# Substitutions in a nanobody against a bacterial sigma factor

Target, a bacterial sigma factor (possibly a single domain): MPTLETNRAIDAVWRIESARLIAGLTRMVHDVGLAEELAQDALVAALEQWPASGVPRNPGAWLMTVAKRRVIDLLRRKERLDQKV

Starting nanobody, numbered sequentially along the chain: QVQLVESGGGLVQPGGSLRLSCAASGFTYSPIRTGWYRQAPGKQRELVARFDVLGIPEYADSVKGRFTISGDNAKNTVYLQMNSLKPEDTAVYYCNAVFLDVRGGIRVYDYWGQGTQVTVSS

The two are predicted to dock like this:
């Protein structure tokens, strides 16, 4: 897909999916501000990847998966810090 | 007040099977990792199986191929299917849920169930 057409598709997906995405992430991190940042990180990943790979069949699930990986990274980083004396 | 309630433990012969259940309640927020640990007499508690919000499982080497962890989000329940049980699987099995809270800094909270006894004996 051309980048302009892909970006229009991404914008449409974002309008549909962002509230559910942010609500789900807020349940995981207990902070709306961080949930919004994680959702925006997923949007940035879509802007970088979907022009080449195409828009996924389930774009909302794709965005959530990217954001969940970032949540797991936060947990792992904290666990490493807590292991130090 | 998060509560985890295990069930499904018991006495079984070697080679038998059991399925453990962990019903979770009392939380507004979702756990980011859920799993099973066990503790045999005189030993430290050890990981058996866990998965995170991505659903990627991690198993102890001693149980790979014999145990399967799964979840039912609709019931807030995590299961451990234990097949081909051996005497060395005898332990108290504990459910664990891990929560993340980033308000005022990153905090990790662990919650544990009361445990359920699994005994594998001839």
């Amino acid at each position: 897909m051309p980048t302009l057409e892909t970006n229009r598709a991404i914008d449409a997906v974002w309008r549909i999916e962002s509230a559910r995405l942010i609500a789900g992430l807020t349940r995981m991190v207990h902070d709306v501000g961080l949930a919004e940042e994680l959702a925006q990180d997923a949007l940035v990943a879509a802007l970088e990847q979907w022009p080449a790979s195409g828009v996924p069949r389930n774009p909302g699930a794709w965005l959530m998966t990217v954001a969940k990986r970032r949540v797991i990274d936060l947990l792992r980083r904290k666990e490493r810090l807590d292991q130090k004396v | 007040q998060v509560q985890l309630v295990e069930s499904g433990g018991g006495l079984v012969q070697p080679g038998g099977s059991l399925r453990l259940s962990c019903a979770a309640s009392g939380f507004t927020y979702s756990p980011i990792r859920t799993g099973w640990y066990r503790q045999a007499p005189g030993k430290q508690r050890e990981l058996v199986a866990r998965f995170d919000v991505l659903g990627i499982p991690e198993y102890a080497d001693s149980v790979k191929g014999r145990f399967t962890i799964s979840g039912d989000n609709a019931k807030n329940t995590v299961y451990l299917q234990m097949n081909s049980l051996k005497p060395e699987d005898t332990a108290v099995y504990y459910c664990n849920a891990v929560f993340l809270d980033v308000r005022g800094g990153i905090r990790v909270y662990d919650y544990w169930g009361q445990g359920t006894q699994v005994t594998v004996s001839s």

All structures and effects of substitutions here are inferred from computational predictions of the interface, not measured.

## Mutant 1: S30->D

S30, in the nanobody's CDR1, forms a backbone-to-backbone hydrogen bond with target R27. With aspartate in its place, predicted affinity is lower, and the starting design remains the parent sequence. The mutant cannot be placed reliably on the target, so its contacts offer no explanation.

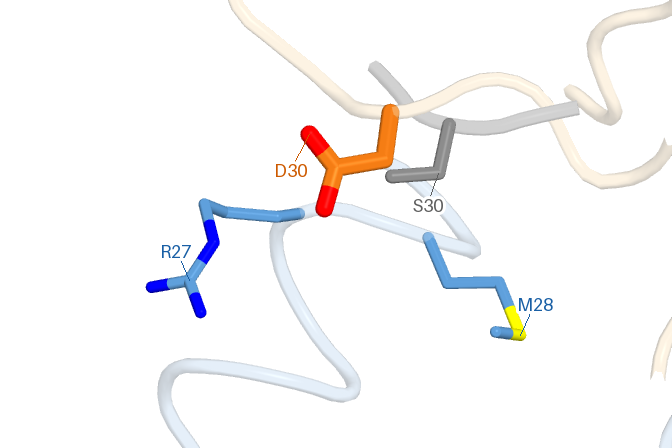
S30->D near target R27 and M28, with the old side chain in gray, the new one in orange and target residues in blue. Dashes in these pictures mark polar contacts in a single prediction; only those that persist from model to model count as bonds in the text.

## Mutant 2: R33->I

R33 in CDR1 rests against target L75 and forms a salt bridge with E79, but also lies near the like charge of R76. Isoleucine here is predicted to weaken binding greatly, and no dependable binding geometry emerges. Losing the salt bridge probably costs more than relieving the repulsion gains.

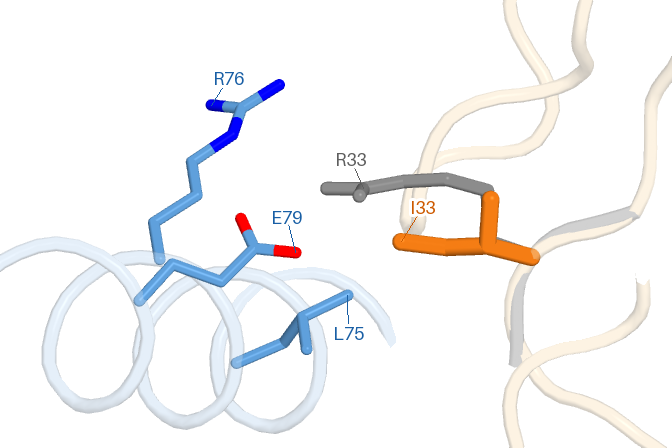
R33->I, laid onto the parent's pose, with target L75, R76 and E79.

## Mutant 3: Y29->P

Proline replaces Y29, a CDR1 residue lying against target T26, R27 and H30. The mutant is predicted to bind far more weakly, and its position on the target is uncertain. Proline both removes a broad aromatic surface and restricts the backbone, which may disturb the hydrogen bond made by neighboring S30.

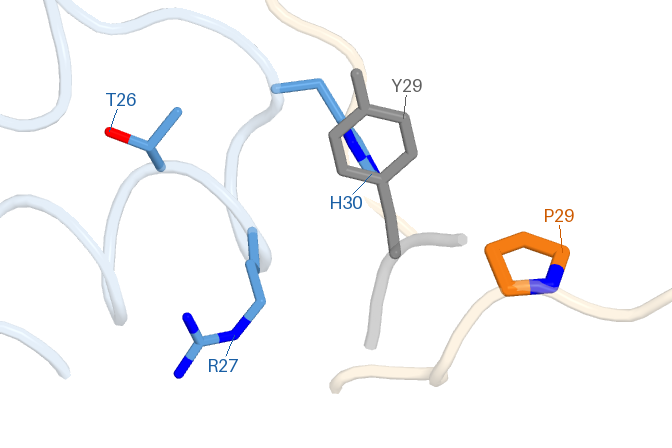
Y29->P with target T26, R27 and H30.

## Mutant 4: I32->W

I32 in CDR1 sits on a hydrophobic patch formed by target M28, V71 and L75. Tryptophan is expected to reduce affinity sharply. The modelled complex is too uncertain to read, but the indole ring is plausibly too bulky for a space that isoleucine already fills.

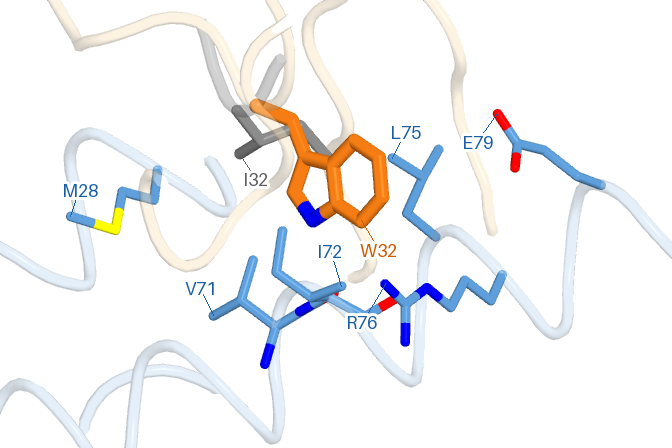
I32->W, laid onto the parent's pose, with target M28, V71, I72 and L75 among the residues drawn.

## Mutant 5: D52->Y

D52 in CDR2 touches target I72, putting a charged residue beside a hydrophobic one. Substituting tyrosine is predicted to strengthen binding, and this mutant becomes the parent sequence.

Y52 keeps the contact with I72, and it also lies against target R76 and hydrogen-bonds to it. Elsewhere, nanobody E58 gains a salt bridge with R76. Tyrosine probably suits this mixed surface because its ring can cover nonpolar atoms while its hydroxyl meets a polar partner.

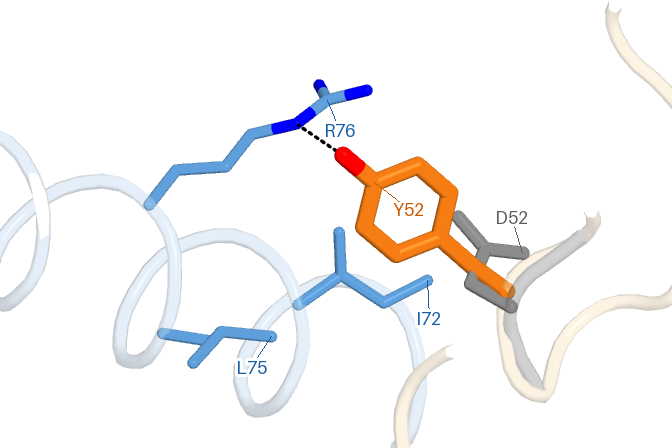
D52->Y with target I72, L75 and R76.

## Mutant 6: R33->I alongside Y52

In the new parent sequence, R33 meets the target through its salt bridge with E79. When isoleucine is tried in this background, predicted affinity is much lower, with no trustworthy placement of the nanobody. The same result in both backgrounds supports the inference that the charge pair matters.

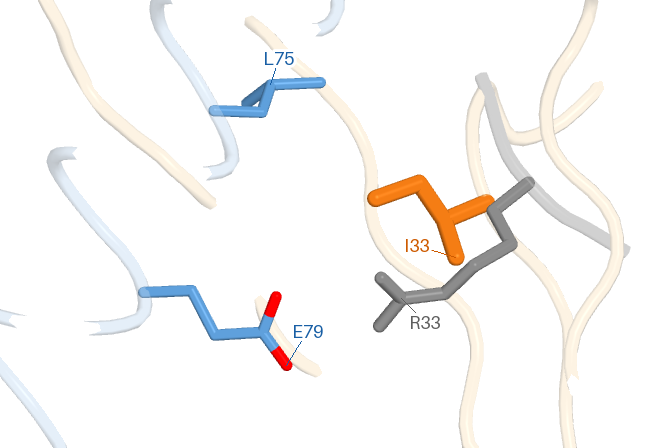
R33->I with target L75 and E79.

## Mutant 7: Y52->W

Tryptophan replaces Y52, which contacts target I72 and hydrogen-bonds to R76. The substitution is predicted to impair binding severely and leaves the complex poorly defined. An aromatic ring alone seems insufficient: tryptophan is larger, differently shaped and lacks the hydroxyl.

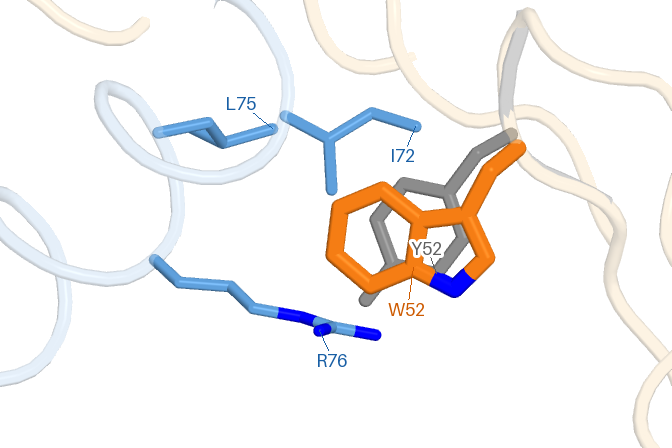
Y52->W with target I72, L75 and R76.

## Mutant 8: R103->Q

R103 in CDR3 leans on H30, in a loop of the target. Glutamine leaves predicted affinity about the same and is not carried forward. Q103 also touches H30, suggesting that a fairly long polar side chain can provide this contact without a positive charge.

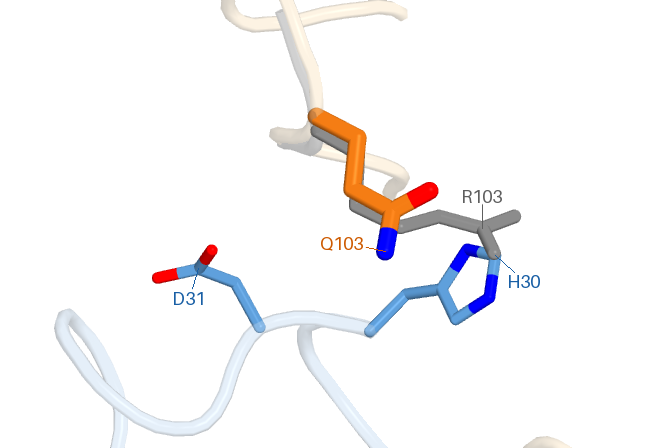
R103->Q with target H30 and D31.

## Mutant 9: S30->M

Methionine replaces S30, whose link to target R27 runs through the backbone. Predicted binding is essentially unchanged, so the parent sequence keeps serine.

M30 preserves the hydrogen bond and reaches target M28, while the backbone of nanobody V53 gains a hydrogen bond to target K68. Added contacts need not bring a net benefit, perhaps here because ordering a flexible side chain has its own cost.

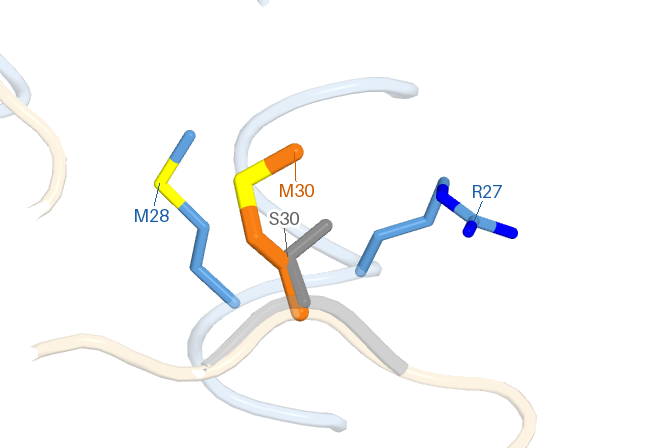
S30->M with target R27 and M28.

## Mutant 10: L100->V

L100 in CDR3 nestles against L74 and L75 on a target helix. The valine mutant is predicted to bind much more weakly, and how it would sit on the target is unclear. Valine is still hydrophobic, but it is shorter and branches next to the backbone, so it may fail to reach these leucines.

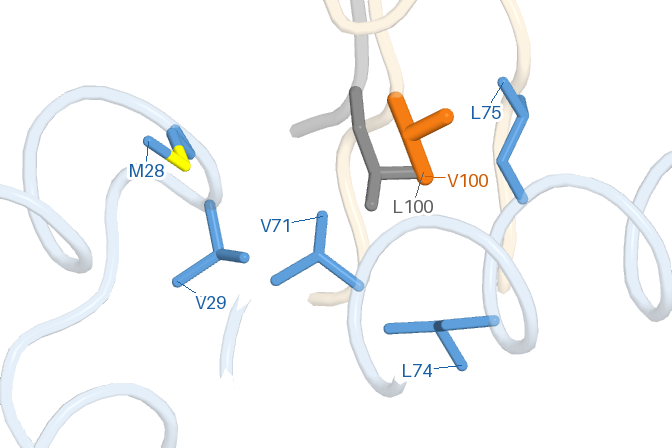
L100->V, laid onto the parent's pose, with target M28, V29, V71, L74 and L75.

## Mutant 11: S30->L

S30, with its backbone hydrogen bond to target R27, now changes to leucine. Predicted affinity hardly moves, and the parent sequence stays as it is. L30 retains the bond and adds contact with target R27 and M28. As with methionine, there appears to be room for hydrophobic bulk here but little reward for it.

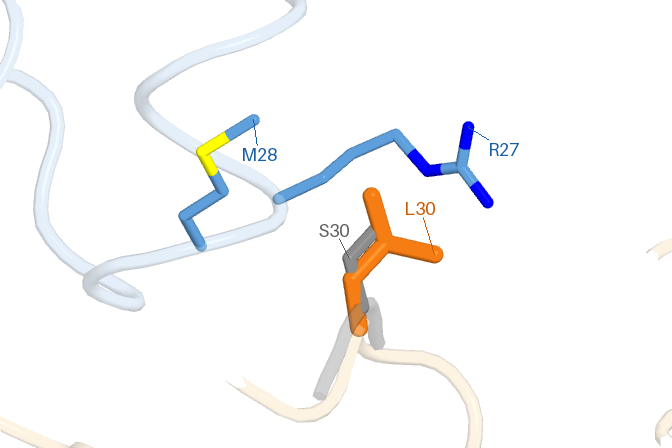
S30->L with target R27 and M28.

## Mutant 12: L100->M

Methionine takes the place of L100 against target L74 and L75. The mutant is predicted to bind about as tightly as the parent sequence, which keeps leucine. M100 touches the same target residues. Taken with the valine result, this suggests that the position needs hydrophobic reach more than leucine's exact shape.

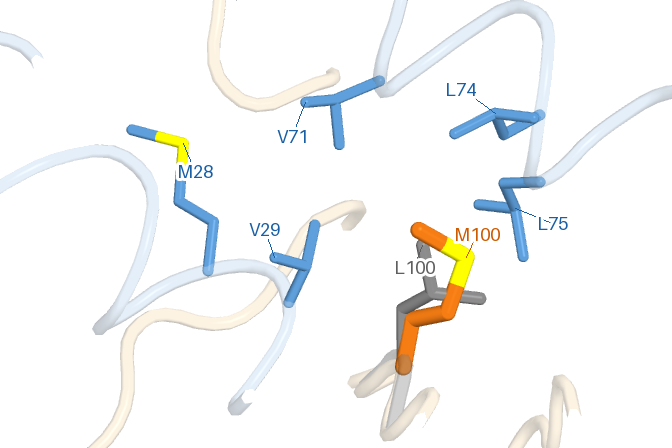
L100->M with target M28, V29, V71, L74 and L75.

## Mutant 13: Y52->N

Y52, lying across target I72 and R76, is exchanged for asparagine. This is expected to reduce affinity greatly, and the prediction does not settle on a credible complex. Asparagine can form hydrogen bonds but probably lacks the length and nonpolar surface to stand in for tyrosine. Of the residues tried here, only tyrosine combines a ring with a hydroxyl at its tip.

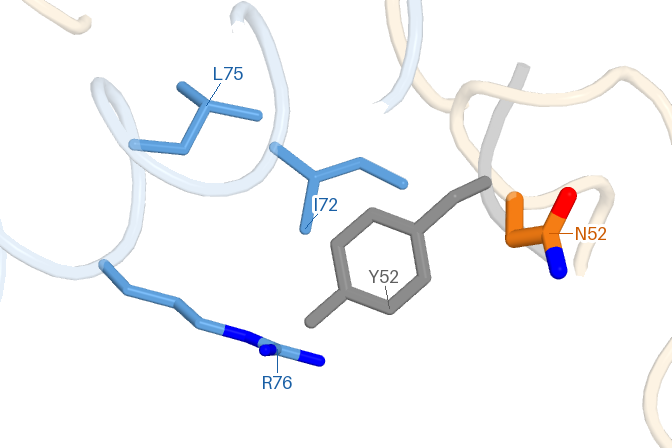
Y52->N with target I72, L75 and R76.

## Mutant 14: V102->K

V102 in CDR3 makes a backbone-to-backbone hydrogen bond with target V29 and touches V29, D31 and L34. Lysine at this position is predicted to weaken binding.

K102 keeps only the contact with D31, forms no salt bridge with it, and loses the backbone bond. Nanobody L100 also parts from target L74, and R103 from target H30, although Y52 gains contact with target L75. The long, charged side chain seems to displace CDR3 from the target loop.

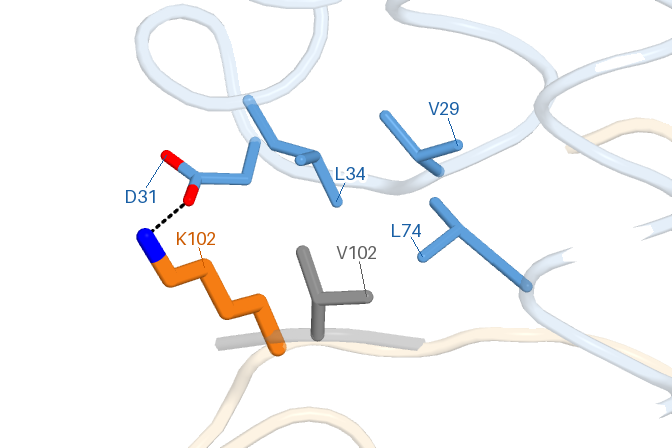
V102->K with target V29, D31, L34 and L74.

## Mutant 15: S30->D alongside Y52

Aspartate again replaces S30, the backbone partner of target R27, now in a parent sequence containing Y52. This time predicted affinity is higher, and the substitution is carried forward.

D30 keeps the backbone bond, rests against R27 and forms a salt bridge with it. The backbone hydrogen bond from nanobody V53 to target K68 also appears, but it did so with M30 to no benefit, making the salt bridge the likelier cause. This mutant differs from mutant 1 only at position 52, so Y52 may steady the complex enough for the charge pair to count. The effect of a substitution can depend on its background.

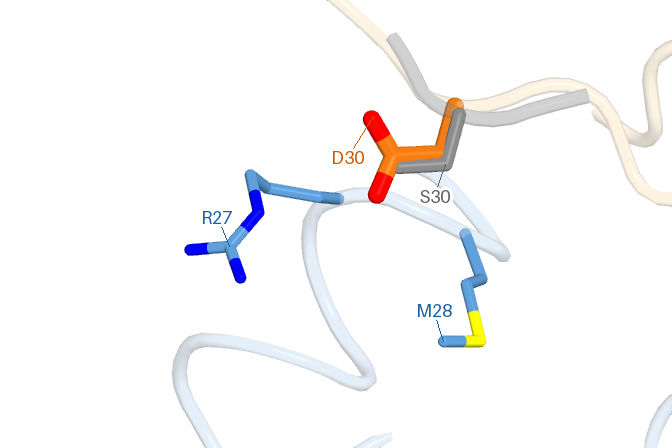
S30->D with target R27 and M28.

## Mutant 16: D101->S

D101 in CDR3 lies against target H30 and hydrogen-bonds to it. Changing it to serine is predicted to impair binding.

S101 only grazes target V29 and H30. Its neighbors shift too: V102 loses its backbone bond and other contact with V29, and R103 no longer touches H30. Aspartate probably helps hold this whole stretch of CDR3 against the target.

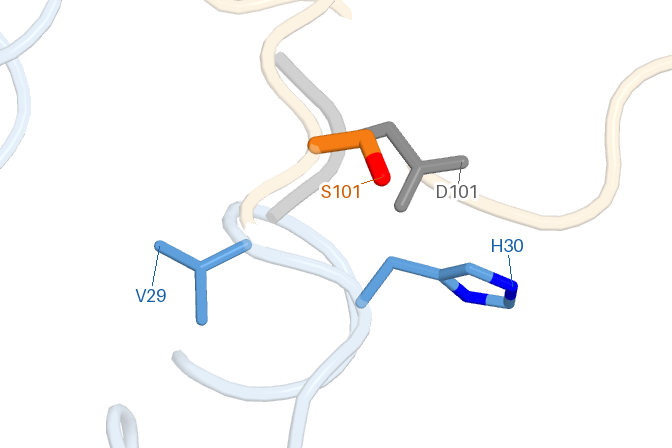
D101->S with target V29 and H30.

## Mutant 17: V102->A

Alanine replaces V102, which bonds to the backbone of target V29 and contacts V29, D31 and L34. The mutant is predicted to bind more tightly and becomes the parent sequence.

A102 retains the backbone bond but otherwise touches only L34, so added contact cannot explain the gain. A small side chain may let the backbones meet with less crowding, which would also fit the loss of that bond with lysine.

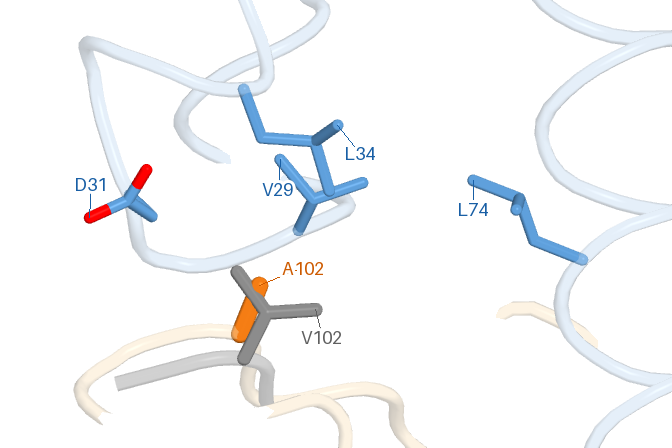
V102->A with target V29, D31, L34 and L74.

## The design with S30->D, D52->Y and V102->A

The best design overall combines these substitutions. Its interface is modelled with confidence, and its predicted affinity is far higher than that of the starting nanobody.

Final sequence: QVQLVESGGGLVQPGGSLRLSCAASGFTYDPIRTGWYRQAPGKQRELVARFYVLGIPEYADSVKGRFTISGDNAKNTVYLQMNSLKPEDTAVYYCNAVFLDARGGIRVYDYWGQGTQVTVSS

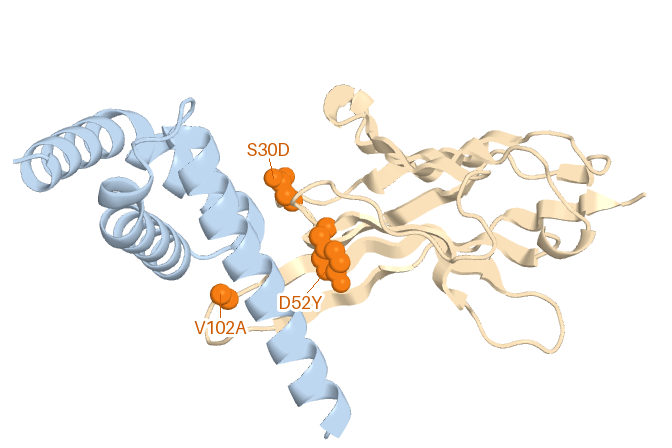
The final complex, with the target in pale blue, the nanobody in pale orange and the side chains that differ from the start as orange spheres.

## What this target wants from a binder

The predictions favor well-fitted aliphatic side chains on the hydrophobic surface around target M28, V71 and L75: isoleucine at nanobody position 32, and leucine or methionine at 100. Nearby, they favor complementary charges, with R33 facing target E79 and, once Y52 is present, D30 facing target R27.

Tyrosine is preferred at 29, against target R27 and H30, and at 52, against target I72 and R76. The hydrogen bond from Y52 is absent in the final model, so the fit of its ring may matter more. In CDR3, the predictions favor D101 beside target H30 and a small residue at 102 that preserves the backbone bond to target V29, while 103 accepts either arginine or glutamine.

They argue against proline at 29, tryptophan at 32 or 52, isoleucine at 33 and lysine at 102, and against shortening the side chains at 52, 100 or 101.